User: What surface does this antibody Fv cover on its target, a DUF3489 domain-containing protein from Sphingomonadales?

Target: MSRTTRKAAEQANTSPEPTTKIGTVTALLQRKIGATLAEMMDATGWQPHSTRAVLTGLRKKGHVLEKSKRDDATCYRIVELA

Starting Fv: VH: QVHLVQSGSELKKPGASVKVSCKASGYNFTDLAIKWVRQAPGQGLEWMGWILPDSGLTAYAQGFTGRFVFSLDTSVDTAFLEISSLKTEDTGIYYCATNKLFIEDGILIRKSYDSVWGRGTLVTVSS VL: QSVLTQPPSASGTPGQSVNISCSGSSSNFANPNVYWYQQLPGTAPKLLIYREDERPSGVPDRFSGSKSDTSASLAISGLRSEDEADYYCATFDFSLASLLFGGGTKLTVL

Computed backbone of the complex, before any changes:
């Protein structure tokens, strides 16, 4: 996985970096409006396929999502952990 | 439409074990989430945790991480709750409940909020 | 083990309206999904409300829900004797990673 967020924000003694980007995506998905793929990509710097892989990885942790549409884009939201 | 049939009442002594069953029908078993809920006599509902028949993944609520084990037999579309080293405070009604899930592009999607509950299994633990 | 607070009882007469409150922290209610369950005497719980204010098919519109940042409310209008039951709010608290139930409210219909 690319370390694109390491350049500016992670020079200090911070938490482990793998959870930071996944944590960011998870927080977006917990909002009432959820998140589109584009919003998750913008927040992480990830490519589309890497971003979709995080969504599929949420299944392994028991996360259950809703799908909706927002401005003609598919929008996801976490409803509970199962 | 999903239907959950739970096993019958159990009368046990402290220290024994019990295994409650929850048989699902009317939907693909691996597309369910199975949740377990306890209700002690005269008390409210307590969430115990869940098991996903798709993967076998479990989570247990705080306080249910020791003597309580969720399991499955997918050949008969049945979920189980096993309680070991029974205590009198384990007395209560044990419900299984389910929501329909859909796996789309590898993602678990909640397709319906219609929650289906079994009728409950009374477990009585007394000396 | 309830962190959501409900009044232990409520009452009304047929035809009246009642509200049942459910209070907690802003962390508890950060999840926009709030559930309400009805438990008739001797039966399993039944879902009345999800997403704070939506009803499953078959639940009459005299049951309605609302939510704020620290509370939720179930409103029952046109109260009937068959509404005598226990009512539970629930939500999944993302920070606790736990489904939380309220302590339950016993509704008596006079």
């Amino acid at each position: 996985m690319s370390r694109t967020t390491r350049k500016a924000a992670e020079q200090a003694n911070t938490s482990p970096e793998p959870t930071t980007k996944i944590g960011t995506v998870t927080a977006l998905l917990q909002r009432k409006i959820g998140a589109t793929l584009a919003e998750m990509m913008d927040a992480t710097g990830w490519q589309p396929h890497s971003t979709r892989a995080v969504l599929t990885g949420l299944r392994k942790k028991g996360h259950v999502l809703e799908k909706s549409k927002r401005d003609d884009a598919t929008c996801y939201r976490i409803v509970e952990l199962a | 439409q999903v239907h959950l049939v739970q096993s019958g009442s159990e009368l046990k002594k402290p220290g024994a074990s019990v295994k409650v069953s929850c048989k699902a029908s009317g939907y693909n078993f691996t597309d369910l989430a199975i949740k377990w809920v306890r209700q002690a006599p005269g008390q409210g509902l307590e969430w115990m945790g869940w098991i996903l028949p798709d993967s076998g993944l479990t989570a247990y609520a705080q306080g249910f991480t020791g003597r309580f084990v969720f399991s499955l037999d997918t050949s008969v579309d049945t979920a189980f709750l096993e309680i070991s080293s029974l205590k009198t405070e384990d007395t209560g009604i044990y419900y299984c409940a389910t929501n329909k899930l859909f796996i789309e592009d590898g993602i678990l999607i909640r397709k319906s909020y219609d929650s289906v509950w079994g009728r409950g299994t009374l477990v009585t633990v007394s000396s | 083990q309830s962190v959501l607070t409900q009044p232990p009882s409520a009452s009304g007469t047929p035809g009246q309206s009642v509200n049942i409150s459910c209070s907690g922290s802003s962390s508890n209610f950060a999840n926009p999904n709030v559930y309400w369950y009805q438990q008739l005497p001797g039966t399993a719980p039944k879902l009345l409300i999800y997403r704070e204010d939506e009803r499953p098919s078959g639940v009459p519109d005299r049951f309605s829900g609302s939510k704020s940042d620290t509370s939720a409310s179930l409103a029952i209008s046109g109260l009937r004797s068959e509404d005598e039951a226990d009512y539970y709010c629930a939500t999944f608290d993302f920070s606790l990673a736990s489904l939380l139930f309220g302590g339950g409210t016993k509704l008596t219909v006079l």

Model: It covers the strand around Leu65, the helix bearing Arg59, the stretch from Tyr76 to the C-terminus and a patch near Lys32. Every structure and binding effect described here is computed, not measured.

Antibody residues are marked HC (heavy chain) or LC (light chain), and unmarked residues are the target's. Numbering is sequential along each chain. Each trial starts from the template, the best design so far.

User: What happens with HC R110N and LC Y35T?

Model: HC Arg110 pairs backbones with Leu65, rests on Val79 and forms a salt bridge with Glu80, to which LC Tyr35 hydrogen-bonds. The variant comes out far behind in the prediction. No reliable pose emerges, perhaps because both shorter side chains fail to reach Glu80.

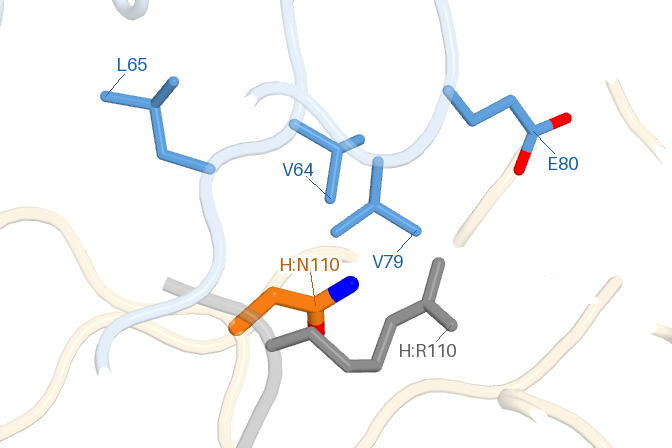
HC R110N, with the old side chain gray, the new one orange, and target Val64, Leu65, Val79 and Glu80 blue. These views use one predicted model apiece and draw its polar contacts as dashes; a bond that most other predictions lack is treated as absent in the text.

User: And LC N33D?

Model: LC Asn33 only grazes Arg77 and Val79. The modelled interface improves, making this the template. The aspartate forms a salt bridge with Arg77, so matching that charge probably explains the gain. HC Arg110 also switches its salt bridge from Glu80 to Glu66.

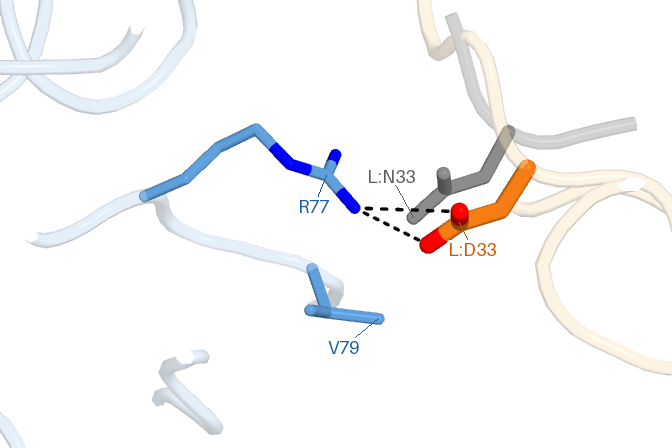
LC N33D beside Arg77 and Val79.

User: What about LC N31E with LC E52D?

Model: LC Asn31 hydrogen-bonds to the Val79 backbone, while LC Glu52 has no stable contact in this template. Predicted affinity is much lower. With no dependable placement, the contacts cannot say why.

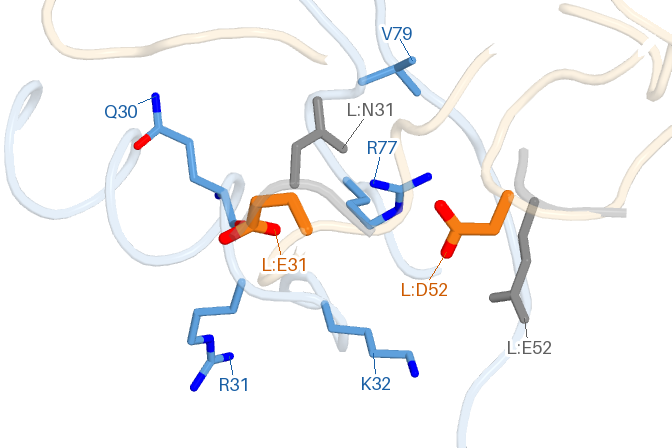
LC N31E and E52D, overlaid on the template's pose near Lys32, Arg77 and Val79.

User: And LC N31E alone?

Model: This replaces the same partner of the Val79 backbone. The modelled interaction gets far weaker, and the pose is uncertain. This mutation is enough to harm the present template, possibly because glutamate cannot donate the amide's hydrogen bond.

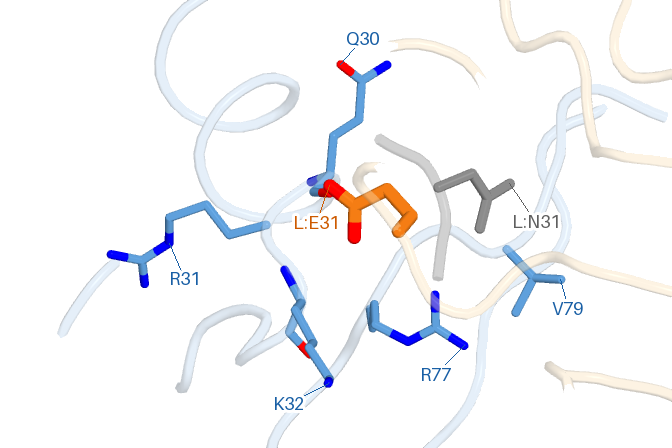
LC N31E, overlaid on the template's pose near Arg31, Lys32 and Val79.

User: How do HC S55G, D105I, G106A and I107L fare?

Model: HC Ile107 nestles against Leu55, Thr56, Leu65 and Tyr76, while the others brush Lys60, Thr56 or Arg59. The modelled interface deteriorates sharply, leaving no trustworthy pose. The HC CDR3 tip may fit less well, but no single mutation can be blamed.

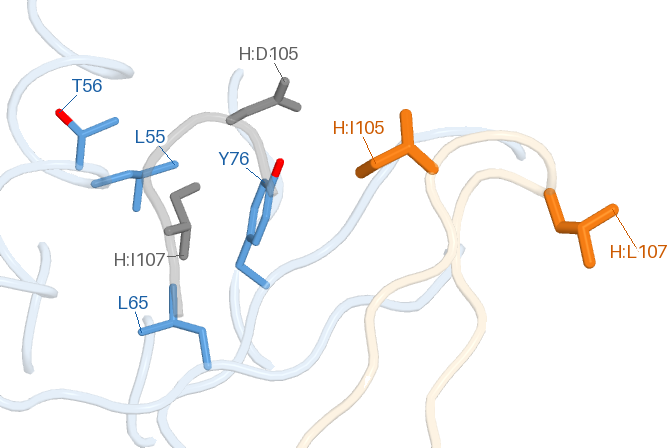
HC I107L and D105I, superposed on the template's pose by Leu55, Thr56, Leu65 and Tyr76.

User: What of HC I103L and E104H with LC P32N and Y35W?

Model: HC Ile103 leans on Arg59, HC Glu104 pairs with Lys67, LC Pro32 touches Lys32, and LC Tyr35 hydrogen-bonds to Glu80. This trial falls far behind in the prediction. Its geometry is unresolved, though losing a charge pair and crowding Glu80 are plausible causes.

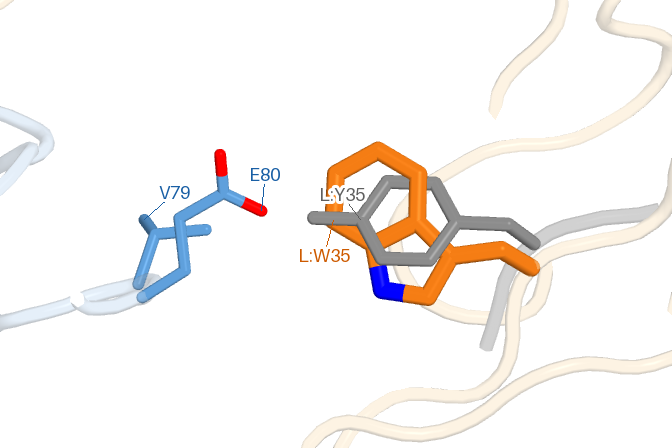
LC Y35W, superposed on the template's pose by Val79 and Glu80.

User: What do HC L101Y, I109F and K111L do with LC N31E?

Model: HC Leu101 touches Val64, and HC Ile109 touches Leu65 and Lys67. HC Lys111 has no regular partner, and LC Asn31 bonds to the Val79 backbone. Predicted affinity is higher, so all four enter the template.

The pose shifts. HC Tyr101 keeps Val64 and hydrogen-bonds to Glu80, HC Phe109 spreads across Leu65, Glu66, Lys67 and Tyr76, and HC Leu111 remains unengaged. LC Glu31 meets Arg31 and hydrogen-bonds to the Lys32 backbone, with a backbone bond to Arg77 too. HC Arg110 regains Glu80.

The rings may fill the interface better, though credit cannot be divided. LC N31E hurts on its own in the earlier template, so its effect may depend on its companions.

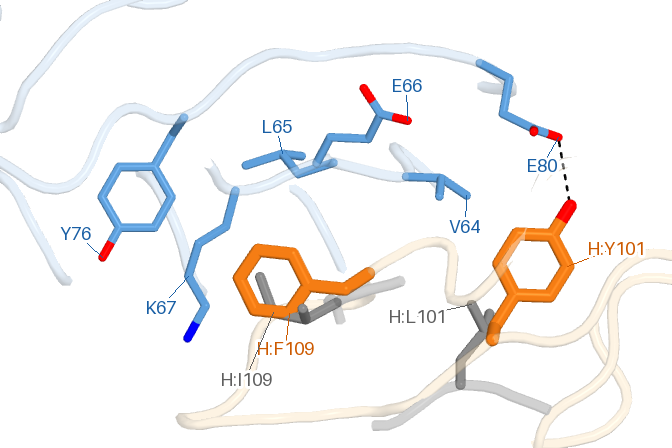
HC I109F and L101Y with Val64, Leu65, Lys67, Tyr76 and Glu80.

User: And HC Y113A with LC F92Y?

Model: HC Tyr113 hydrogen-bonds to Glu66, and LC Phe92 lies against Glu80 and Leu81. The pair comes out ahead in the prediction and is carried forward. LC Tyr92 keeps that packing and adds a hydrogen bond to the Leu81 backbone, which may outweigh the bond lost at HC 113.

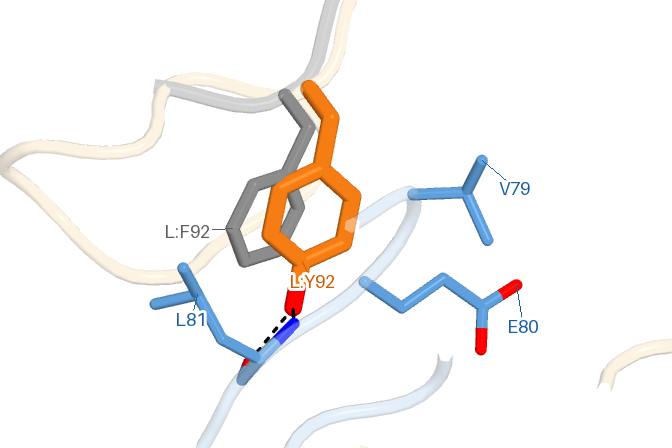
LC F92Y beside Val79, Glu80 and Leu81.

User: What does HC I103V do?

Model: HC Ile103 rests against Arg59. Predicted affinity is essentially unchanged, and the template stays. Valine reaches Arg59 too, suggesting that the extra carbon adds little.

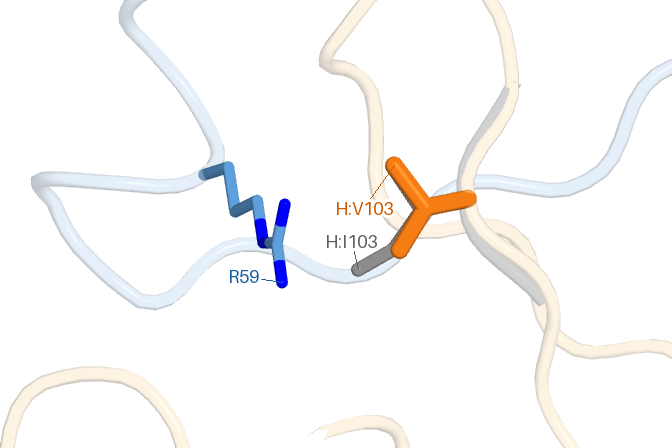
HC I103V beside Arg59.

User: How about HC L57F and L108E with LC R51W and E52Q?

Model: HC Leu57 skims Arg59 through Gly62. HC Leu108 packs against Arg59 and Val64 and pairs backbones with Leu65. LC Arg51 and LC Glu52 form salt bridges with Glu66 and Lys32, respectively. The modelled interaction gets much weaker, with no credible pose. Burying a carboxylate and removing salt bridges could both contribute.

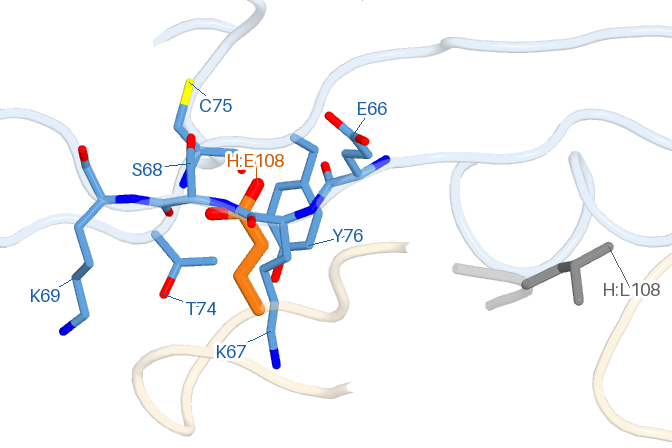
HC L108E, overlaid on the template's pose, with Glu66, Lys67 and Tyr76.

User: And HC L57V with HC D105F?

Model: Both original residues make only glancing contact, HC Leu57 around Lys61 and HC Asp105 at Thr56. Predicted affinity drops steeply. Neither replacement holds a contact, while HC Ile107 loses Thr56 and Leu65, and HC Trp50 loses Gly62. The damage may therefore be indirect.

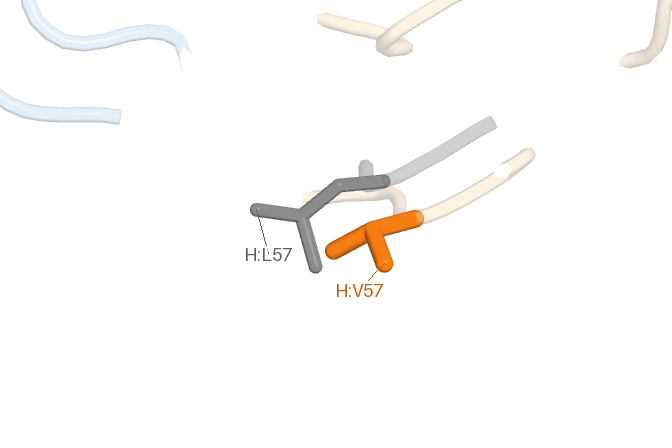
HC L57V, with the old binder laid onto the new pose and no target residue near enough to draw.

User: What comes of HC G106A and R110N with LC Y92Q and A97S?

Model: HC Gly106 brushes Thr56 and Arg59, and LC Ala97 grazes Ala82. HC Arg110 engages Leu65, Glu66, Val79 and Glu80, while LC Tyr92 holds Glu80 and Leu81. The modelled interface deteriorates severely. No pose is convincing, plausibly because Glu80 loses both a countercharge and an aromatic neighbour.

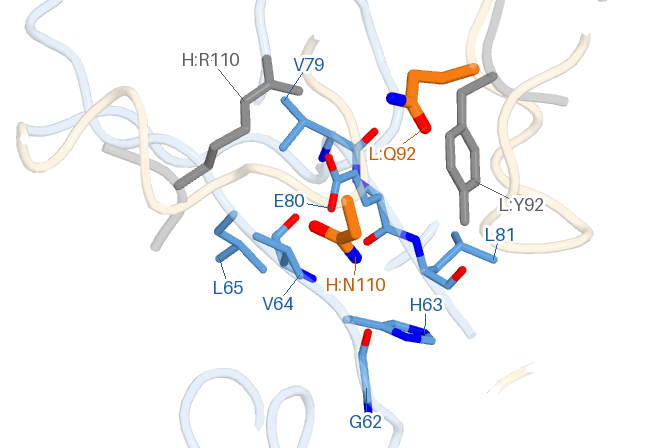
HC R110N and LC Y92Q, superposed on the template's pose near Leu65, Val79, Glu80 and Leu81.

User: And HC G106F with LC F94H?

Model: HC Gly106 sits lightly by Thr56 and Arg59, and LC Phe94 rests on Gln30. The prediction puts this pair far behind, without a settled pose. Every trial replacing this glycine fares poorly, hinting that the loop needs its flexibility, but none isolates it.

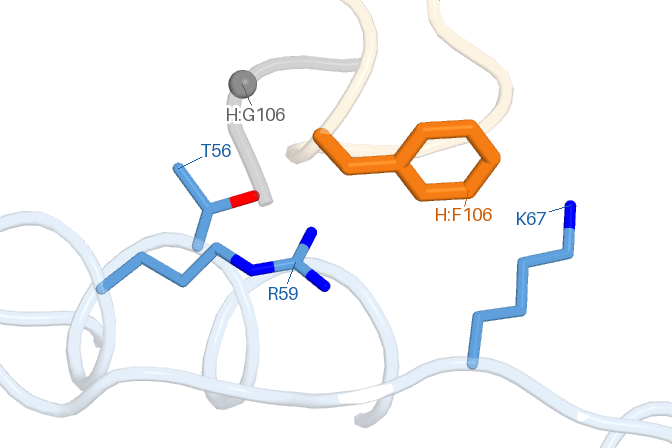
HC G106F with Thr56, Arg59 and Lys67.

User: What about HC L108Q?

Model: HC Leu108 covers Val64 and Arg59 while bonding to the Leu65 backbone. Predicted affinity is far lower, and the placement is unreliable. Like glutamate earlier, glutamine probably puts a polar group where nonpolar packing is needed.

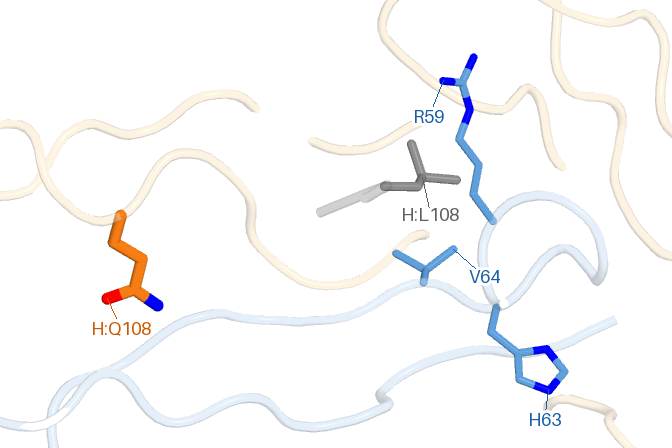
HC L108Q, overlaid on the template's pose by Arg59, His63 and Val64.

User: How does HC F109Y fare?

Model: HC Phe109 lies across Leu65, Glu66, Lys67 and Tyr76. The modelled interaction gets far weaker. The pose shifts and tyrosine retains only Lys67, suggesting that the site cannot accommodate the hydroxyl.

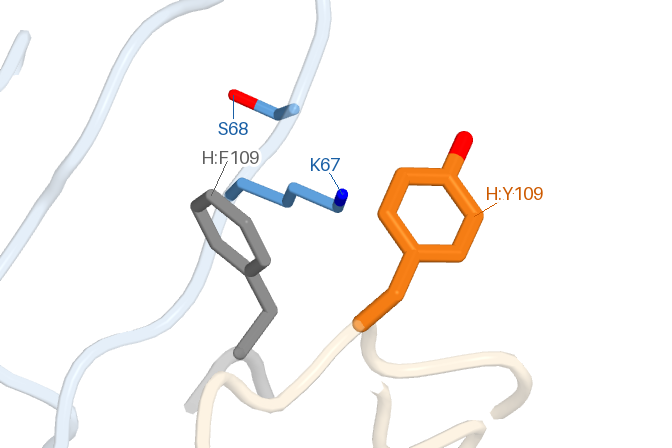
HC F109Y near Lys67 and Ser68, with the old binder laid onto the new pose.

User: And HC A59I?

Model: HC Ala59 just reaches Ala82. The prediction is about level, so the template stands. Isoleucine packs against Gly62, apparently to little benefit.

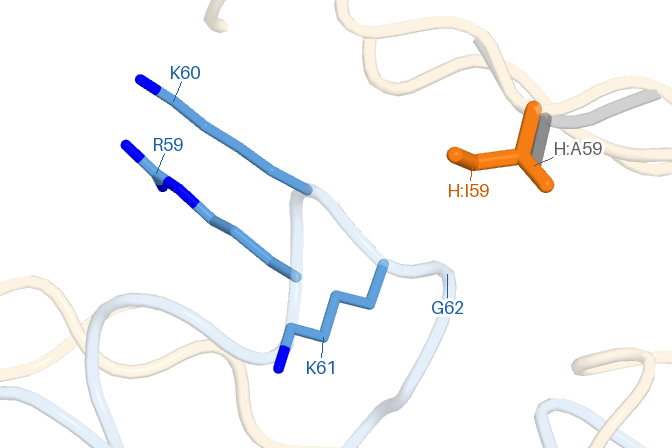
HC A59I near Arg59 through Gly62, with the old binder laid onto the new pose.

User: Which design is best overall, and what does this target want?

Model: The best carries HC L101Y, I109F, K111L and Y113A with LC N31E, N33D and F92Y. Its predicted affinity is far higher than the starting design's, and its interface is modelled with confidence.

Best design: VH: QVHLVQSGSELKKPGASVKVSCKASGYNFTDLAIKWVRQAPGQGLEWMGWILPDSGLTAYAQGFTGRFVFSLDTSVDTAFLEISSLKTEDTGIYYCATNKYFIEDGILFRLSADSVWGRGTLVTVSS VL: QSVLTQPPSASGTPGQSVNISCSGSSSNFAEPDVYWYQQLPGTAPKLLIYREDERPSGVPDRFSGSKSDTSASLAISGLRSEDEADYYCATYDFSLASLLFGGGTKLTVL

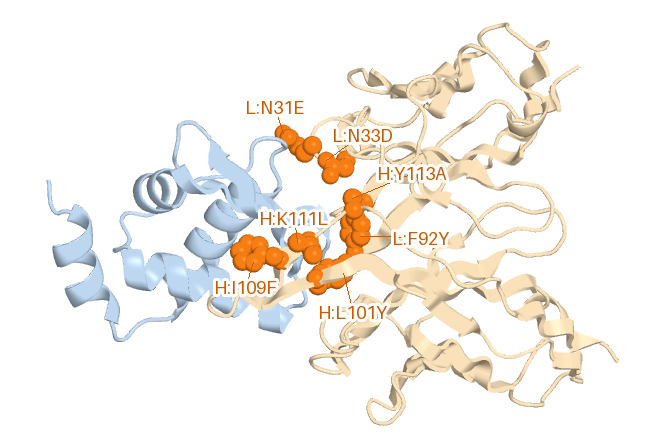
The whole complex, with the target pale blue, the binder pale orange and mutated side chains as orange spheres.

The predictions favor an HC CDR3 that pairs backbones with Leu65 and surrounds it with nonpolar side chains: isoleucine at HC 107, leucine at HC 108 and phenylalanine at HC 109. Around that core they favor complementary charges, with HC Arg110 between Glu66 and Glu80 and LC Asp33 facing Arg77 and Lys32. Tyrosines at HC 101 and LC 92 add hydrogen bonds at Glu80 and Leu81, though neither is tested alone.

HC 103 tolerates valine, and HC 59 tolerates isoleucine. The predictions argue against a polar side chain at HC 108, a hydroxyl on the HC 109 ring, and LC Glu31 without its accompanying mutations. Less certainly, they also disfavor replacing HC Gly106, HC Arg110 or LC Tyr35.